Nanobody variants against the addiction module toxin RelE

A helix-borne phenylalanine, touched by several side chains of the starting nanobody, marked the modelled binding site on the addiction module toxin RelE from Bacteroidales. The site extended from helices onto strands and loops, mixing hydrophobic and charged residues. All structures and binding effects described here were estimated by computation and would have to be confirmed by experiment.

Target sequence: MTDTKGSIDYQKWVKYIDKNQGLFVWYEDTEDGKNILKNIKDVPEEFQKHALALLNKVRCFAKFNSKKNYYDISVGCSEESQRVTITFERRPQIEEIRLFLNMAKYLDAMLLYRGEKKIDEKIIEELEYNSKK

Starting nanobody: QVQLQESGGGLVQPGGSLRLSCAASGFPLHRYFMYWVRQAPEKGLEWVSTINPFTGETYYKDSVKGRFTVSRDNAKNTLYLQMNSLKPEDAAQYYCATLIKTPGGSDYRGQGTQVTVSS

Structure prediction before any mutation:
Amino acid sequence: MTDTKGSIDYQKWVKYIDKNQGLFVWYEDTEDGKNILKNIKDVPEEFQKHALALLNKVRCFAKFNSKKNYYDISVGCSEESQRVTITFERRPQIEEIRLFLNMAKYLDAMLLYRGEKKIDEKIIEELEYNSKK
Amino acid sequence: QVQLQESGGGLVQPGGSLRLSCAASGFPLHRYFMYWVRQAPEKGLEWVSTINPFTGETYYKDSVKGRFTVSRDNAKNTLYLQMNSLKPEDAAQYYCATLIKTPGGSDYRGQGTQVTVSS
């Protein structure tokens, strides 16, 4: 996700995630994230700062898959990247695409498929129509 | 269960190239901090490189910068180490590892693959 200038307001994204903690969990608040923080000295010294950078409101998850024991959705943003990236471990559900379209509207941004094709309400309506077959 | 398996080692001449593979199973490798480490005879484990699981950003020990490239193929759940301009001091058993902790508190790693550099 980016605005028309190719960027995102990082602090506004953080506020959105914090308002929606029923849907999203920060990496630092997951069991894996807590374990890394608790045992940070076990991470190789030259790489500790890179591990810690992941655990500071730059990565969050949604849709825990209890059968696979990991989250189906990963969402990232930082002040440096100025982009919201969304990764699915399986095909996204239409409701999930709508969720991220709503996030994009909140951020005054465009939702893009592979950084190129704009996803809007018309595309979601086409997806919903085709799912009835 | 978490499993890592290294392959692609072998014998090369100084200046040669090898590509190591690390096949992961039981977890999606792009969600976890991954490392390459190596061990030469009479030496301890030496960290070689790492990759940020989410951005793909890579980091290297200074002695291998510019010669080694870590990469991954998420569809194959496989981590790679491209090693160019190999030197005798690069000869070692190479392991891939992940930040997933065993019950004993250690990182998981594979059995390793041997790299030998000789003239």
């Amino acid at each position: 996700m980016t605005d028309t200038k190719g960027s995102i307001d990082y602090q506004k994204w953080v506020k959105y995630i914090d308002k929606n903690q029923g849907l999203f969990v920060w990496y630092e608040d997951t069991e894996d994230g807590k374990n890394i923080l608790k045992n940070i000295k076990d991470v190789p010294e030259e790489f500790q700062k890179h591990a810690l950078a992941l655990l500071n409101k730059v990565r969050c998850f949604a849709k825990f898959n209890s059968k696979k024991n990991y989250y189906d959705i990963s969402v990232g943003c930082s002040e440096e990247s100025q982009r919201v990236t969304i990764t699915f471990e399986r095909r996204p559900q239409i409701e999930e695409i709508r969720l991220f379209l709503n996030m994009a509207k909140y951020l005054d941004a465009m939702l893009l498929y592979r950084g190129e094709k704009k996803i809007d309400e018309k595309i979601i309506e086409e997806l919903e129509y085709n799912s009835k077959k | 269960q978490v499993q890592l398996q290294e392959s692609g080692g072998g014998l090369v001449q100084p200046g040669g190239s090898l590509r190591l593979s690390c096949a992961a199973s039981g977890f999606p490798l792009h969600r976890y901090f991954m490392y390459w480490v190596r061990q030469a005879p009479e030496k301890g484990l030496e960290w070689v490189s790492t990759i940020n699981p989410f951005t793909g950003e890579t980091y290297y020990k200074d002695s291998v910068k510019g010669r080694f490239t870590v990469s991954r193929d998420n569809a194959k759940n496989t981590l790679y180490l491209q090693m160019n301009s190999l030197k005798p001091e690069d000869a070692a058993q190479y392991y891939c590892a992940t930040l997933i902790k065993t019950p004993g508190g250690s990182d998981y790693r594979g059995q390793g693959t041997q790299v030998t550099v000789s003239s």

Numbering is sequential along each chain and follows no antibody scheme. Every edit was made in the binder, on the best design so far, called the reference.

1. R31G removed a CDR1 arginine that lay against target Phe61, formed a salt bridge with Glu89 and hydrogen-bonded to the backbone of Tyr71. The design ranked far lower than the start. No reliable binding pose emerged, probably because glycine could replace none of these interactions.

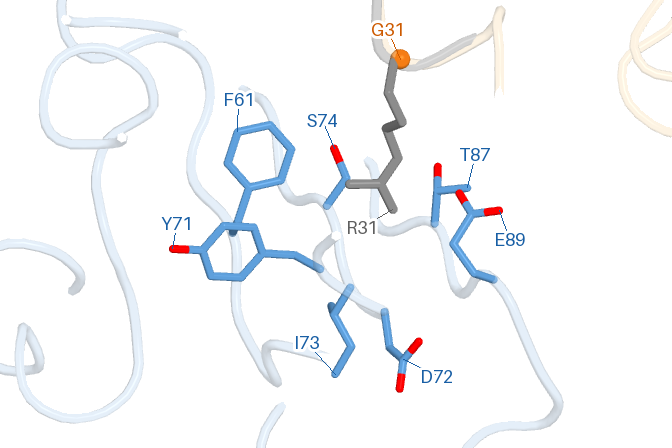
R31G laid onto the reference pose, with the old side chain gray, the new residue orange and target residues, including Phe61, Tyr71 and Glu89, blue. Dashes in these pictures mark polar contacts in a single prediction; some don't hold up in repeat predictions, and the text doesn't count them.

2. D107I replaced a CDR3 aspartate that had no consistent contact with the target. The edit was predicted to be beneficial, and this design became the reference. Isoleucine made no lasting contact in this model either, and binder Phe33 lost its contact with target Phe47, so the contacts did not explain the gain.

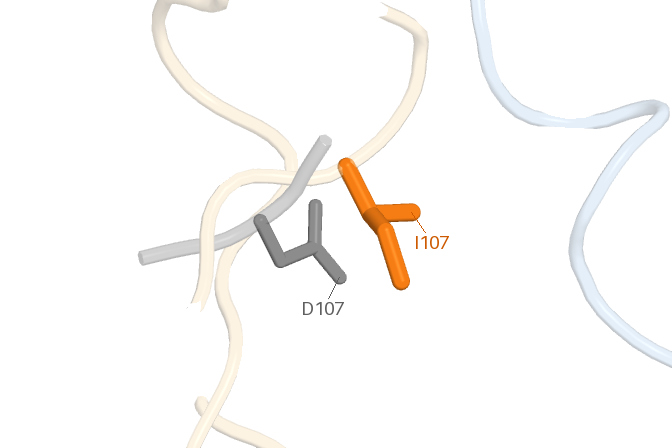
D107I, with no target residue near enough to be drawn.

3. Y59P put proline in place of the CDR2 tyrosine resting on target His50. It was expected to reduce affinity sharply. The binder could no longer be placed with confidence, perhaps because proline both removed the aromatic contact and strained the local backbone.

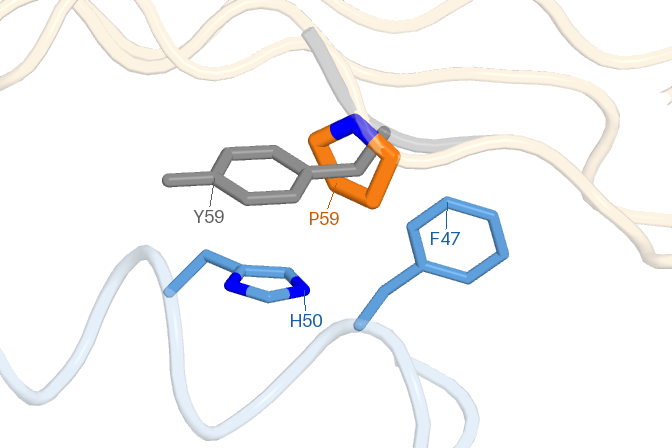
Y59P laid onto the reference pose, beside target Phe47 and His50.

4. H30N changed a CDR1 histidine that touched and hydrogen-bonded to target Glu89. The edit was predicted to be neutral, and histidine stayed. Asparagine only grazed Glu89, which suggested that the hydrogen bond was dispensable.

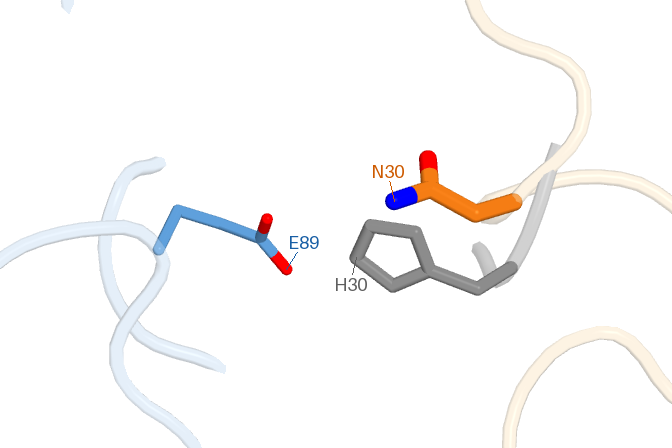
H30N beside target Glu89.

5. F54R introduced a charge in CDR2, where phenylalanine sat among target Tyr27, Leu54, Arg59 and Phe61. Severe destabilization of the complex was predicted. No convincing pose was found; arginine was probably a poor match for a largely hydrophobic pocket that already held a positive charge.

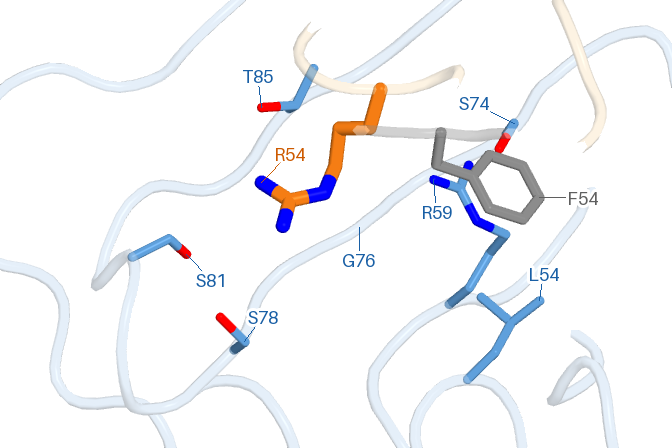
F54R with target residues including Leu54, Arg59 and Ser74.

6. F33P exchanged a CDR1 phenylalanine that contacted target His50, Ala51 and Leu54. This design ranked higher and became the reference. Proline met target Ile36 and Leu54, while binder Thr50 gained a contact with target His50. A more compact residue may have let the binder settle better against the helices.

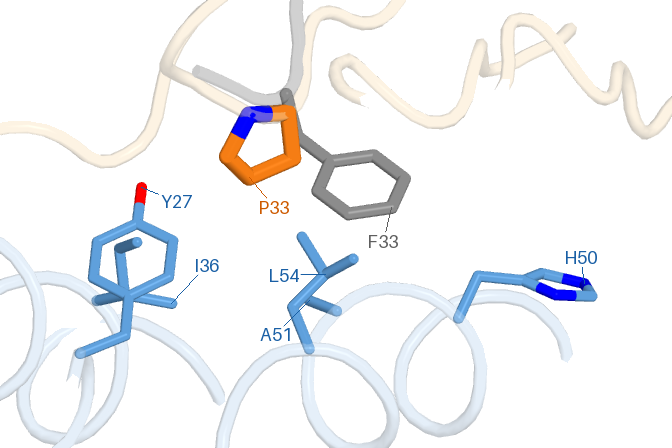
F33P among target Tyr27, Ile36, His50, Ala51 and Leu54.

7. K101N shortened a CDR3 lysine that leaned on target Asn35. Affinity was expected to stay about the same, and the edit was not kept. Asparagine reached the same partner, so neither the length nor the charge of lysine seemed necessary.

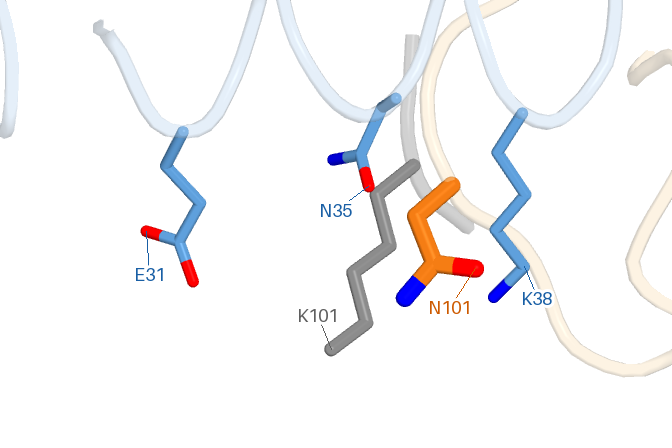
K101N near target Glu31, Asn35 and Lys38.

8. Y32H altered the CDR1 tyrosine that touched target Asp32 and hydrogen-bonded to it. The edit was predicted to stabilize the complex and was carried forward. Histidine stayed against Asp32 without the hydrogen bond. Binder framework residue Trp47 traded target Val43 for Glu46, binder Pro28 left target Tyr70, and binder Arg31 lost a backbone hydrogen bond to target Tyr27. The smaller ring may have fitted better, but these mixed changes offered no clear cause.

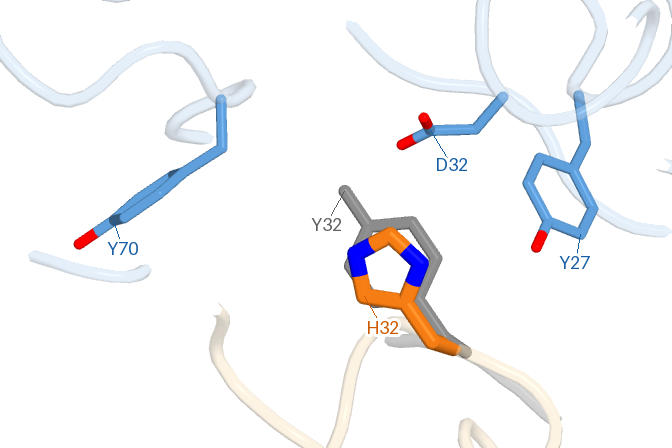
Y32H with target Tyr27, Asp32 and Tyr70.

9. L99W enlarged a CDR3 leucine nestled against target Ile36, Val43 and Phe47. The design ranked lower than the reference. Tryptophan kept Ile36 and Val43 but touched Asn39 instead of Phe47, suggesting that it was too bulky to sit properly in this hydrophobic patch.

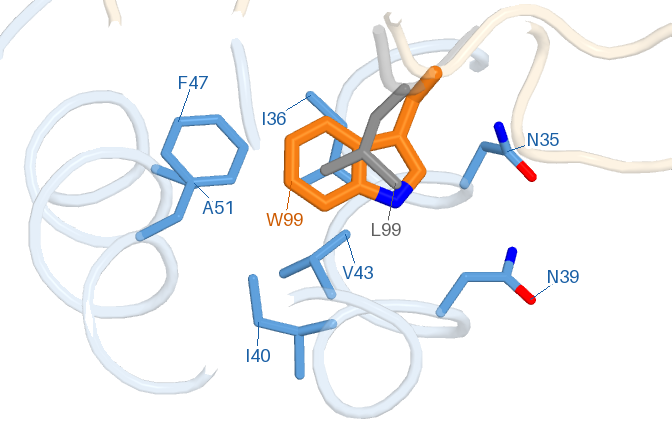
L99W with target residues including Ile36, Asn39, Val43 and Phe47.

10. P33L replaced the CDR1 proline, which by then touched target Ile36, Phe47 and Leu54. The design ranked about level with the reference, so proline remained. Leucine contacted target Phe47, Ala51 and Leu54, and binder Val37 picked up target Pro44. Apparently another modest hydrophobic residue could serve without proline's rigid ring.

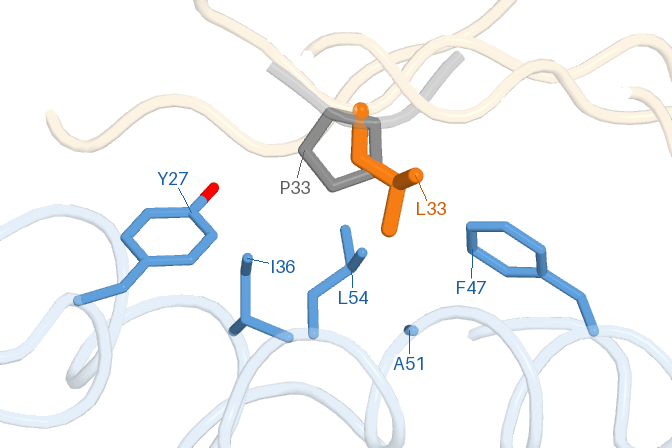
P33L among target Tyr27, Ile36, Phe47, Ala51 and Leu54.

11. Y59Q substituted a flexible amide for the CDR2 ring lying on target His50. This was predicted to be deleterious. Glutamine touched target Phe47 instead, which probably did not make up for losing the contact between the two rings.

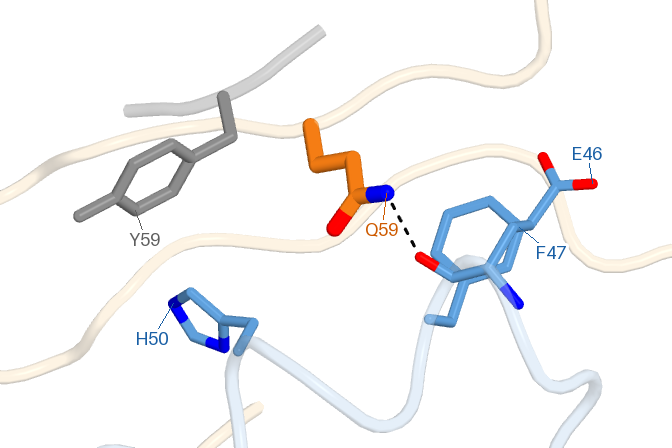
Y59Q near target Glu46, Phe47 and His50.

12. Y35I changed a CDR1 tyrosine that spanned target Pro44 and Phe47. Reduced affinity was expected. Isoleucine retained only Phe47, likely because its shorter, branched side chain could not cover both residues.

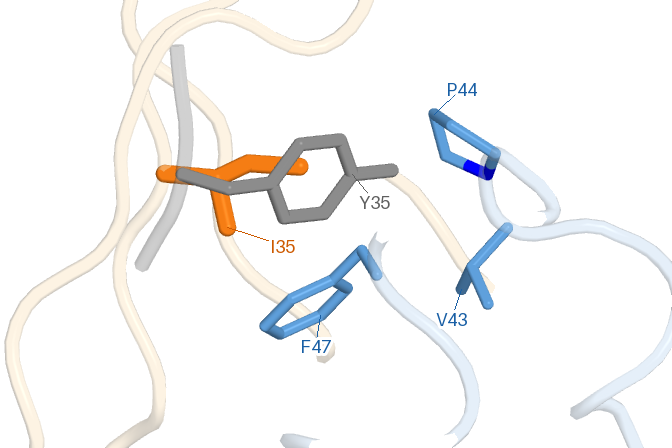
Y35I beside target Val43, Pro44 and Phe47.

13. P33M placed a long, flexible side chain where the CDR1 proline met target Ile36, Phe47 and Leu54. The edit was predicted to destabilize the complex. Methionine touched target His50, Ala51 and Leu54, as the original phenylalanine had, so longer residues here may have seated the binder less well. Among other shifts, binder Ile107 lost a contact it had by then made with target Asp42.

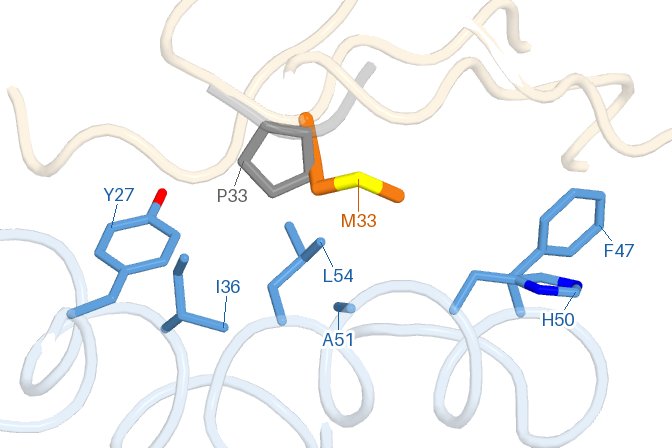
P33M with target residues including Ile36, Phe47, His50, Ala51 and Leu54.

14. H30F put a nonpolar ring in place of the CDR1 histidine hydrogen-bonded to target Glu89. The design ranked lower. Phenylalanine touched Glu89 without that bond, and binder Trp47 and Ile107 lost target Glu46 and Asp42, respectively, although some other contacts returned. Since asparagine had been tolerated without the bond, the likelier cost was a bulky hydrophobic group beside a carboxylate.

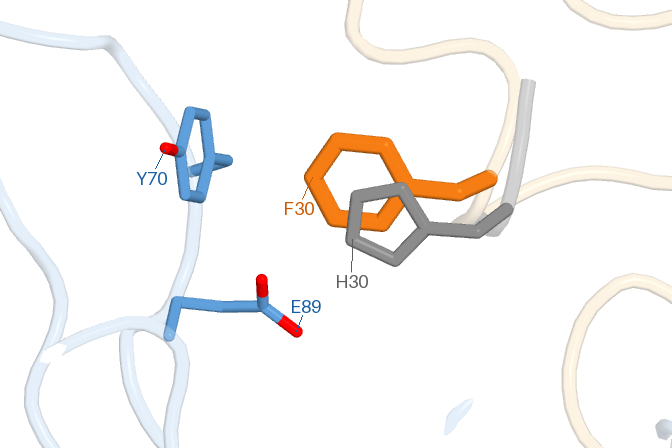
H30F near target Tyr70 and Glu89.

15. N52W added bulk at a CDR2 asparagine that only brushed target Leu54. The edit was predicted to be strongly deleterious. Tryptophan pressed against target His50 and Leu54, but the binder moved, and its Pro33, Phe54 and Lys101 lost target Ile36, Tyr27 and Asn35, respectively. The large ring probably acted as a wedge, gaining local contact at the expense of the wider interface.

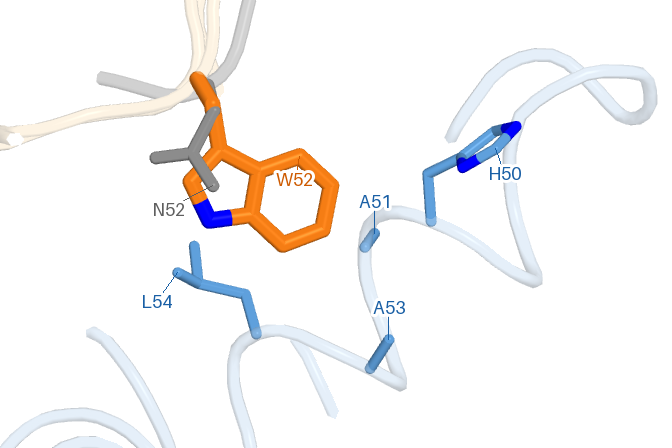
N52W beside target His50, Ala51, Ala53 and Leu54.

16. Y59L exchanged the CDR2 tyrosine on target His50 for an aliphatic residue. It was expected to reduce affinity. Leucine still touched His50, while binder Ile107 lost target Asp42. Together with the proline and glutamine designs, this suggested that a flat aromatic face suited His50 better than hydrophobic contact alone.

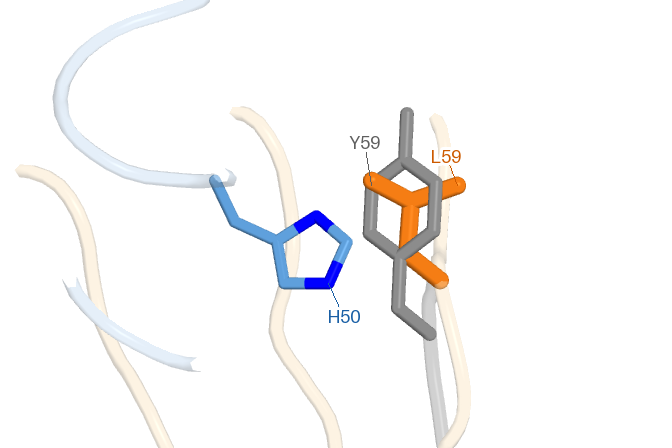
Y59L beside target His50.

17. F54D placed a short acid where the CDR2 phenylalanine contacted target Tyr27, Leu54, Arg59 and Phe61. The design ranked far lower. Aspartate formed a salt bridge with target Arg59 and touched Gly76, but gave up the other partners. The binder shifted, gaining some contacts while its Pro33, Trp47 and Thr50 lost target Ile36, Pro44 and Phe47, respectively. With both charges faring poorly here, the pocket appeared to depend on hydrophobic packing that a salt bridge could not replace.

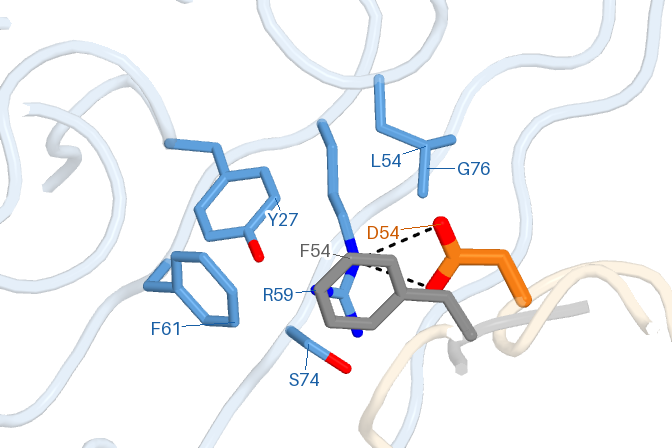
F54D with target residues including Tyr27, Leu54, Arg59, Phe61 and Gly76.

The best overall was design 8, carrying Y32H+F33P+D107I. It ranked far higher than the start, and its interface was predicted with confidence.

Final nanobody: QVQLQESGGGLVQPGGSLRLSCAASGFPLHRHPMYWVRQAPEKGLEWVSTINPFTGETYYKDSVKGRFTVSRDNAKNTLYLQMNSLKPEDAAQYYCATLIKTPGGSIYRGQGTQVTVSS

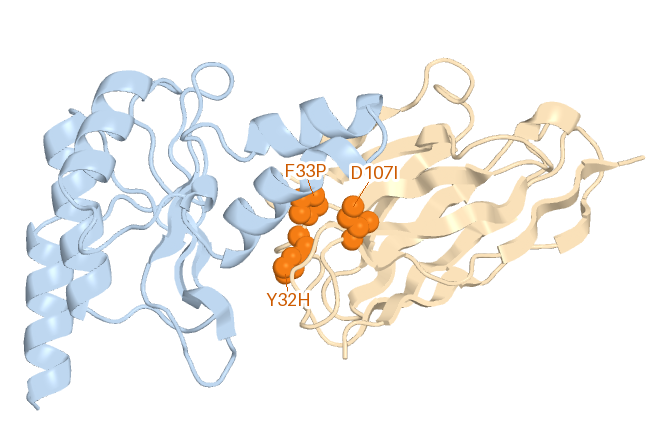
The whole final complex, with the target pale blue, the binder pale orange and the side chains of Y32H+F33P+D107I as orange spheres.

The predictions favored a binder anchored by Arg31, which engaged target Glu89, Phe61 and the Tyr71 backbone, and by Phe54, an aromatic ring in the pocket lined by target Tyr27, Leu54, Arg59 and Phe61. Around target Phe47, they preferred closely fitted binder side chains: proline or leucine at 33, tyrosine at 35 and leucine at 99. They also favored an aromatic residue at binder position 59, against target His50. Binder Trp47, Thr50, Pro53 and Ser106 made contacts too, but were never varied.

Elsewhere on the binder, the predictions favored a polar residue at 30 and histidine over tyrosine at 32, and accepted lysine or asparagine at 101. At 107 they preferred isoleucine to aspartate. In the final model it lay against target Asn39, Asp42 and Val43, where a negative charge may have been unwelcome. The binder changes to avoid most, by these estimates, were stripping the side chain from 31, a charge at 54, proline at 59 and a large ring at 52.